The starting design is a 75-residue helical minibinder against an HTH merR-type domain-containing protein from Sphingomonas.

Target sequence, possibly a single domain of the protein: MSDPLGYHEPEAARILGVAPRTLRRWRQNGAVSYSLTPGGRVRYSDEDLRQLRSRMRVSATVGHTMPPMA

Starting binder: PSDRDIVDMLIATGYSLADELEARPSPRQLREIAEDIAEFERLVENAERYVGDPAARRGMRRFVERHRAVLAAAQ

Computed backbone of the complex, before any changes:
């Protein structure tokens, strides 16, 4: 079993453009997939972040780029 | 993934922030929650631009109003 490469929560939150506490709330509410290291620490893979970004996306019927999340 | 996914995420976040406000936060915790509420409001505003379902927009907005009322009472 290989050790997963992933972002710890502050890094993942920075990549997503949200506060770490917001990402924690989403994790605790089941909104984002994550992994645990052998020591029990939360990690997010690139795929986890990609899936969360997909869930954050608002469907656009006209194909315009979505506004920034700031 | 759909408009419902972001709405569901924001509704859950709204409940979490409301619960944290009700848990008698310290002054430092309250400042942190207020920052997170400001972020939540921006996320709701962005979602409202593109979410067509009026009930979904009302649901998110009720949390914005609830959070603002509790913050005003605490300050």
């Amino acid at each position: 079993m290989s050790d997963p490469l992933g972002y710890h929560e502050p890094e993942a939150a920075r990549i997503l453009g949200v506060a770490p506490r917001t990402l924690r709330r989403w994790r605790q509410n089941g909104a984002v997939s994550y992994s645990l290291t052998p020591g029990g620490r939360v990690r997010y893979s690139d795929e986890d972040l990609r899936q969360l970004r997909s869930r954050m996306r608002v469907s656009a019927t006209v194909g315009h780029t979505m506004p920034p999340m700031a | 993934p759909s408009d419902r996914d972001i709405v569901d995420m924001l509704i859950a976040t709204g409940y979490s922030l409301a619960d944290e406000l009700e848990a008698r936060p310290s002054p430092r915790q309250l400042r942190e929650i207020a920052e997170d509420i400001a972020e939540f409001e921006r996320l709701v505003e962005n979602a409202e631009r593109y979410v067509g379902d009026p009930a979904a927009r009302r649901g998110m907005r009720r949390f914005v109003e609830r959070h603002r009322a509790v913050l005003a009472a605490a300050q």

The binder meets the target with its first two helices. Binder Met9, Thr13 and Leu43 gather around target Trp26, while binder Glu20, Glu35 and Asp36 form salt bridges with a basic patch made of target Arg21 and Arg25. The binder's N-terminal end and its Tyr50 reach the target stretch from Ser54 to Ser59.

All structures and outcomes here are computed, and none has been checked by experiment. Each mutant is built from and compared with the best design so far, called the reference.

## Mutant 1: L43I

Binder Leu43, in helix 2, rests against target Trp26. With L43I, predicted affinity decreases sharply, and the binder has no reliable placement. Isoleucine is just as large and hydrophobic, so shape is the likely problem: branching nearer the backbone may fit the ring or the helix poorly.

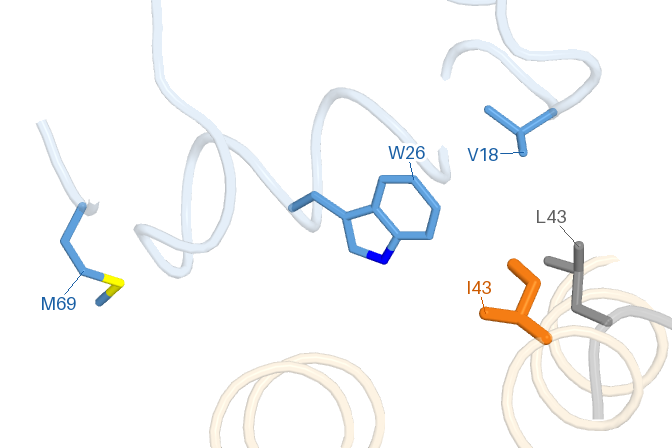
L43I near target Val18, Trp26 and Met69, with the old side chain in gray, the new one in orange and target residues in blue. In every panel, a dashed line is a polar contact in that particular model; the description keeps to bonds found in a majority of the models.

## Mutant 2: H67N

H67N replaces a histidine in binder helix 3 that has no lasting contact with the target. Predicted affinity increases, and this mutant becomes the reference. Asn67 does not engage the target either, so the contacts leave the gain unexplained.

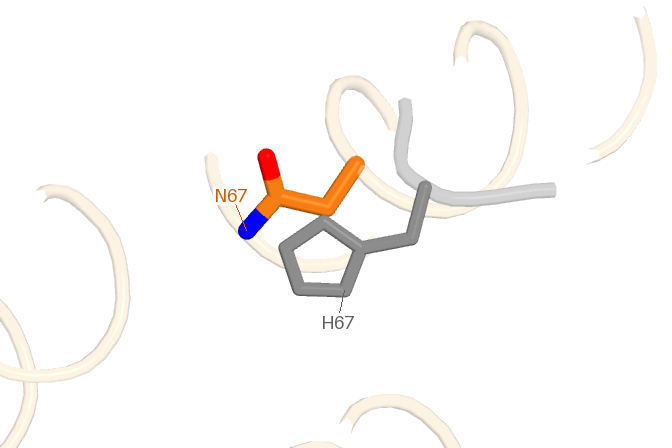
H67N, with no target residue close enough to draw.

## Mutant 3: M9I and D36Q

Binder Met9 lies against target Trp26, Ala31 and Leu52, and binder Asp36 forms salt bridges with target Arg21 and Arg25. Together, M9I and D36Q cause a large decrease in predicted affinity. No dependable complex emerges. Isoleucine may lack the reach to fill the hydrophobic patch, and glutamine has no charge to offer the arginines. Either could be responsible.

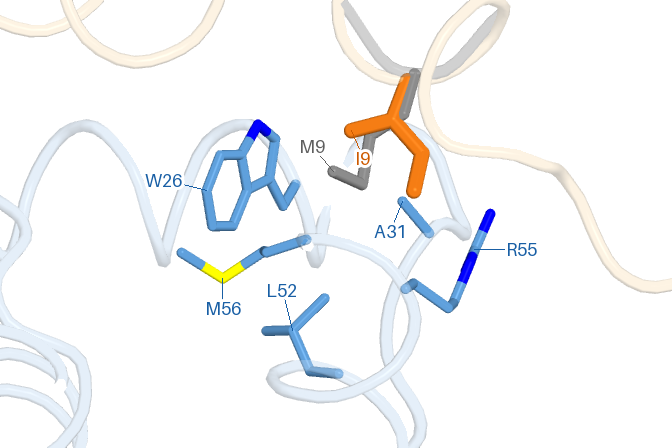
M9I laid onto the earlier design's pose, among target Trp26, Ala31, Leu52, Arg55 and Met56.

## Mutant 4: T13Y and E32L

T13Y replaces a binder threonine that hydrogen-bonds to target Trp26. E32L replaces a glutamate that touches target Arg21 and hydrogen-bonds to it through the backbone. Predicted affinity falls steeply, leaving the binding mode uncertain. Tyrosine may be too bulky beside Trp26, though leucine near the charged arginine could also contribute.

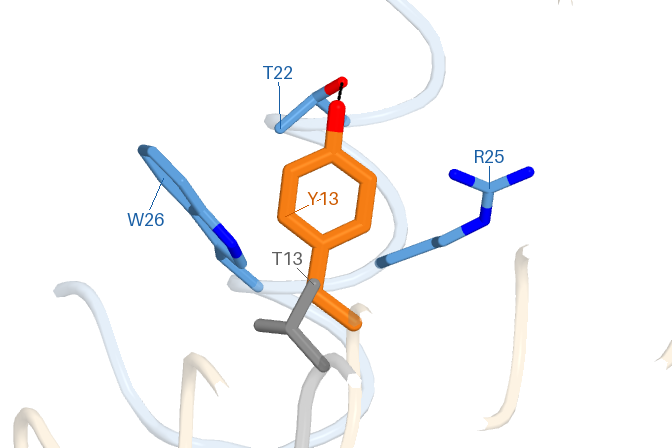
T13Y beside target Thr22, Arg25 and Trp26.

## Mutant 5: E20L and N46L

Binder Glu20 pairs with target Arg25, and binder Asn46 hydrogen-bonds to the backbone of target Met56 and Arg57. When both become leucine, predicted affinity decreases greatly and the binder finds no convincing position. A leucine side chain can make neither interaction, which probably explains the loss, although the two effects cannot be separated.

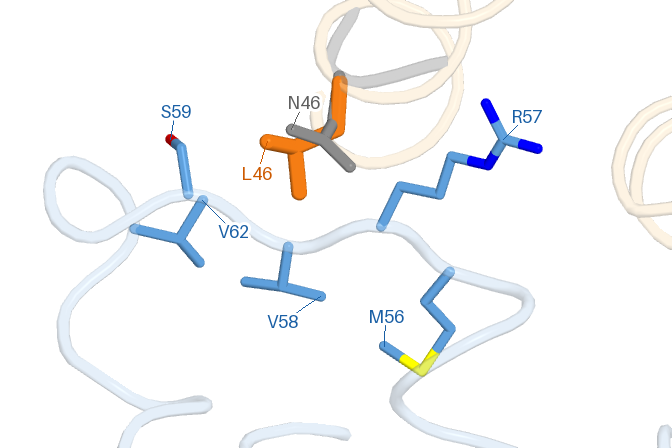
N46L laid onto the earlier design's pose, near target Met56, Arg57, Val58 and Ser59.

## Mutant 6: D8N and E32Q

Two binder acids become amides: Asp8, which has no regular target partner, and Glu32, which contacts target Arg21. The result is an increase in predicted affinity, and both substitutions carry forward. Asn8 stays out of the interface, while Gln32 still lies against Arg21 but lacks the backbone hydrogen bond. No new contact explains the gain, though less charge repulsion within the acidic binder is a possibility.

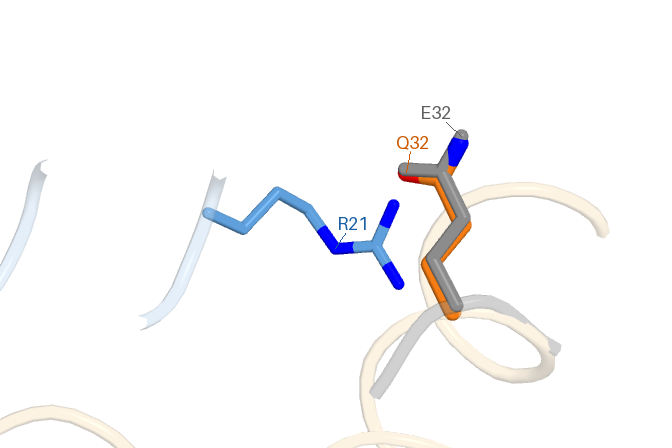
E32Q next to target Arg21.

## Mutant 7: E20I

E20I changes only the helix 1 glutamate that forms a salt bridge with target Arg25. Predicted affinity drops far below that of the reference, with no well-defined docking. Both hydrophobic replacements at binder position 20 have now accompanied large losses, suggesting that the charge pair matters. Isoleucine may also suit the helix less well.

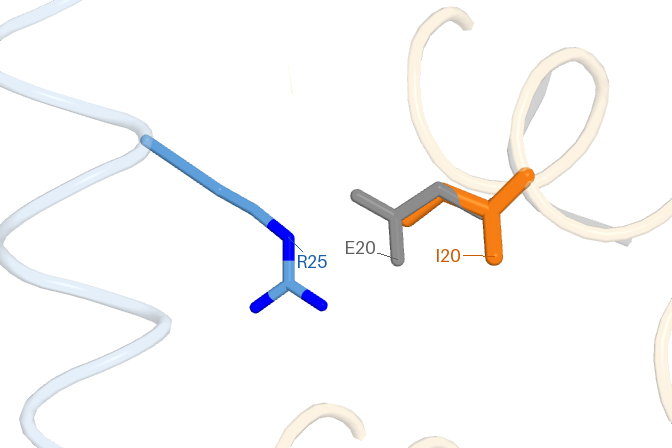
E20I laid onto the earlier design's pose, beside target Arg25.

## Mutant 8: A12F and Q32E

A12F enlarges a binder alanine that only grazes target Asn29, and Q32E restores glutamate where glutamine meets target Arg21. Predicted affinity decreases, so the reference stands. Phe12 still makes only glancing contact with Asn29, and Glu32 stays against Arg21. The ring may add exposed hydrophobic surface for no return, but the contacts do not single out either substitution.

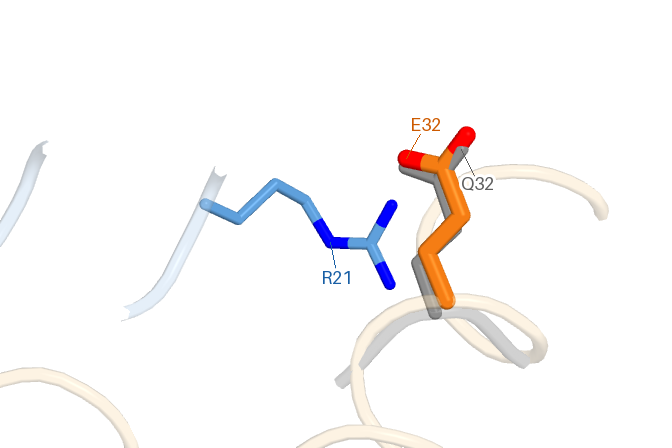
Q32E alongside target Arg21.

## Mutant 9: D5E and I33L

D5E lengthens a binder aspartate that leans on target Arg55. I33L alters a helix 2 residue with no persistent target contact. Predicted affinity increases, making this the new reference.

Glu5 no longer holds a contact with the target, and Leu33 brushes target Arg25. Binder Pro1 now settles against target Gln51 and Leu52 and makes a backbone hydrogen bond to Arg55. Meanwhile, binder Asp3 loses a salt bridge to target Arg57, and binder Tyr50 loses contact with target Met56 and Arg57. The gain may come from the reseated N-terminus or from leucine's greater preference for helices, and neither substitution can take sole credit.

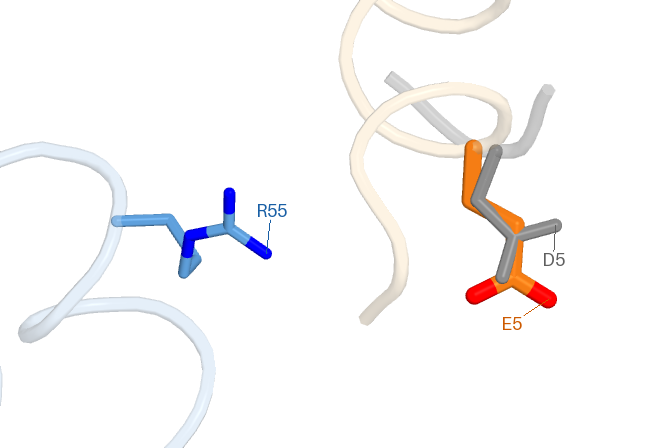
D5E near target Arg55.

## Mutant 10: Q32E

Q32E now appears alone, at the binder glutamine that lies against target Arg21. Predicted affinity is essentially unchanged, and the reference keeps Gln32. Glutamate makes the same contact, so charge seems to matter little here. This points toward D8N for the gain in mutant 6 and A12F for the loss in mutant 8, although the backgrounds differ.

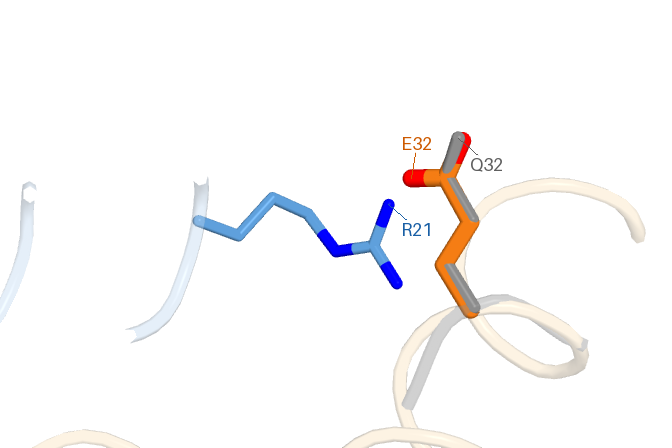
Q32E with target Arg21.

## Mutant 11: R42Y

Binder Arg42, in helix 2, has no consistent contact with the target. Replacing it with tyrosine brings a steep decrease in predicted affinity, and the complex cannot be modelled with confidence. The contacts do not explain this. The ring might crowd the interface edge, or the arginine might stabilize the binder's own helix.

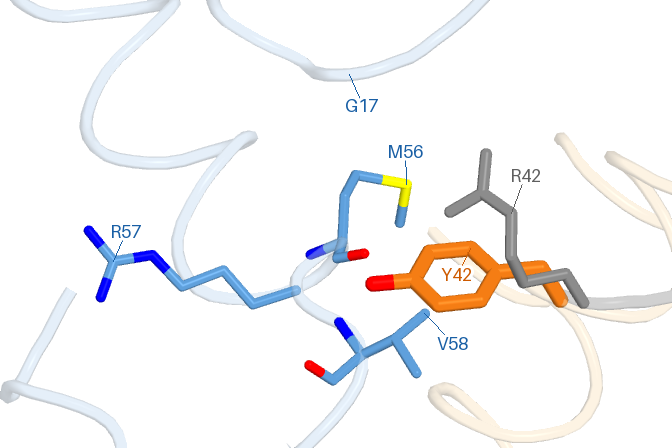
R42Y laid onto the earlier design's pose, near target Gly17, Met56, Arg57 and Val58.

## Mutant 12: D36S and E39D

Binder Asp36 bridges target Arg21 and Arg25. Binder Glu39 touches target Val18 and Thr22, and hydrogen-bonds to Thr22 and the backbone of Ala19. With D36S and E39D, predicted affinity is much lower and no trustworthy arrangement remains. Serine removes the charge at 36, while aspartate keeps it at 39 but may be too short to reach its partners. Either or both could account for the loss.

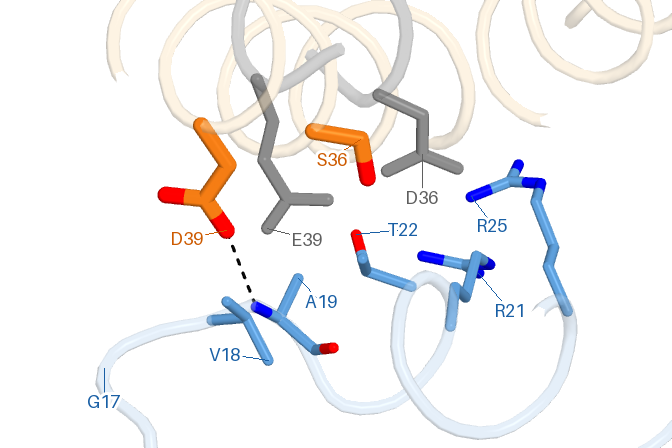
E39D and D36S with target Val18, Ala19, Arg21, Thr22 and Arg25.

## Mutant 13: E35M and Y50R

E35M replaces a binder glutamate paired with target Arg21. Y50R replaces a tyrosine that lies along target Arg55 and hydrogen-bonds to its backbone. Predicted affinity decreases by a wide margin.

Met35 only skims Arg21, while Arg50 hydrogen-bonds to the backbone of target Arg55 and Arg57. Binder Glu5 gains a salt bridge to Arg55 and Met9 gains contact with it, but Pro1 loses its hold on target Gln51, Leu52 and the hydrogen bond to Arg55. Plausible causes are the missing salt bridge at 35 and the added positive charge beside an arginine-rich stretch.

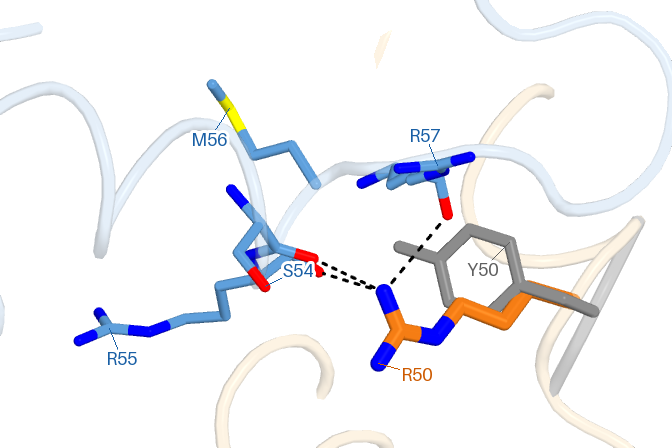
Y50R with the old binder laid onto the new pose, beside target Ser54, Arg55, Met56 and Arg57.

## Mutant 14: Y15K

Y15K puts lysine in place of a helix 1 tyrosine with no stable target contact. Predicted affinity stays about level, and the substitution is not kept. Lys15 also remains clear of the target. Binder Pro1 loses contacts with target Gln51, Leu52 and Arg55, while binder Asp3 and Glu5 gain salt bridges to target Arg57 and Arg55, respectively. The two N-terminal arrangements may be worth about the same.

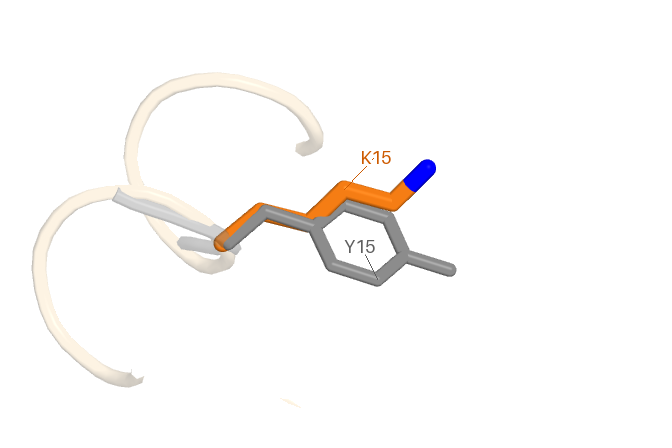
Y15K, with no target residue near enough to show.

## Mutant 15: Y15K and Q32E

This mutant combines Y15K, outside the binder's contact surface, with Q32E, beside target Arg21. There is little change in predicted affinity, and the reference remains. Glu32 now forms a salt bridge with Arg21. Binder Glu5 pairs with target Arg55 and Tyr50 hydrogen-bonds to the backbone of target Met56, while the same Pro1 contacts disappear. Extra salt bridges need not give a net gain, perhaps because exposed charges are already well solvated.

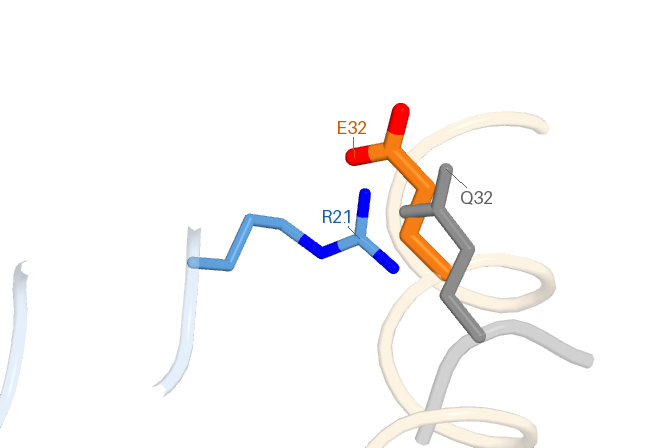
Q32E and the neighboring target Arg21.

## Mutant 16: M9D and F63L

Binder Met9 nestles among target Trp26, Ala31, Leu52 and Met56, whereas Phe63, in binder helix 3, has no sustained target contact. M9D with F63L decreases predicted affinity severely, and the binder's position is unresolved. Burying a short, charged side chain in a hydrophobic patch is the likeliest cause, though F63L could also disturb the binder's fold.

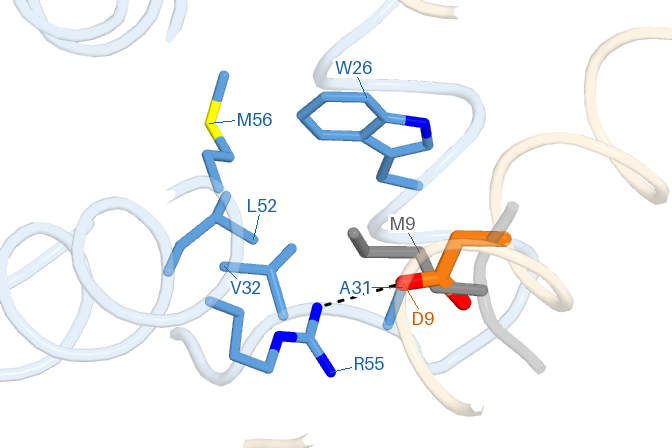
M9D among target Trp26, Ala31, Val32, Leu52, Arg55 and Met56.

## Mutant 17: E39P

E39P replaces the helix 2 glutamate that touches target Val18 and hydrogen-bonds to target Thr22 and the Ala19 backbone. A large decrease in predicted affinity follows, with no credible bound structure. Proline cannot make those hydrogen bonds and tends to distort helices, so both effects probably contribute.

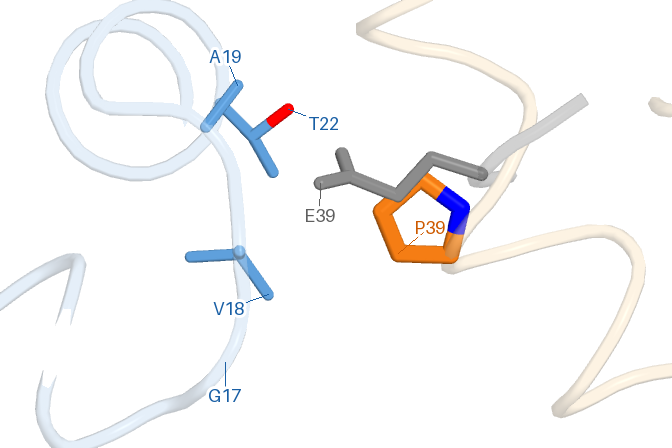
E39P laid onto the earlier design's pose, near target Gly17, Val18, Ala19 and Thr22.

## The final design and what the target favors

The best design overall is mutant 9: PSDREIVNMLIATGYSLADELEARPSPRQLRQLAEDIAEFERLVENAERYVGDPAARRGMRRFVERNRAVLAAAQ

It carries D5E, D8N, E32Q, I33L and H67N. Its predicted affinity is far higher than that of the starting design, and its interface is modelled with confidence. All five substitutions are modest changes at the edge of the interface or outside it.

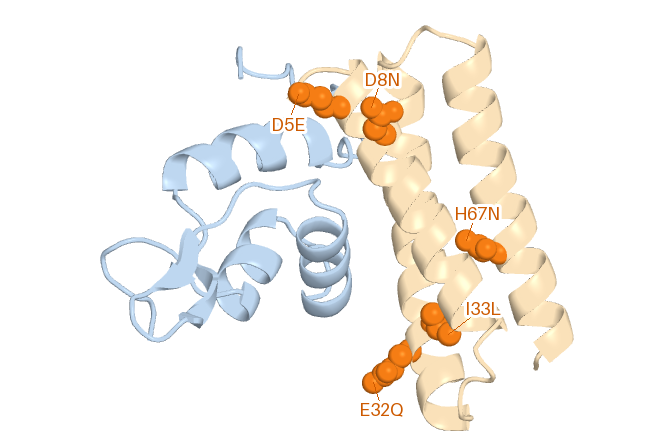
The whole final complex, with the target in pale blue, the binder in pale orange and the side chains that differ from the start as orange spheres.

The predictions favor a closely fitted, mostly hydrophobic center around target Trp26. That means a long, flexible methionine at binder position 9, a small hydrogen-bonding threonine at 13 and leucine at 43, where even isoleucine is poorly tolerated. Next to this center, they favor acids at binder positions 20, 35 and 36 facing target Arg21 and Arg25, and a glutamate at 39 that reaches target Thr22 and the Ala19 backbone. Binder Asn46 and Tyr50 add polar groups that meet the target backbone at Arg55. Single substitutions support the choices at 20, 39 and 43, while the others rest on contacts and paired substitutions.

Binder position 32 accepts glutamine or glutamate, position 15 accepts tyrosine or lysine, and the N-terminal contacts can rearrange at little predicted cost. The predictions disfavor designs that neutralize or shorten the key acids, put charge or β-branching in place of the central methionine or leucine, introduce proline at 39, or add aromatic bulk at 42 and possibly at 12 and 13. They favor keeping the central contacts intact and making small changes around them.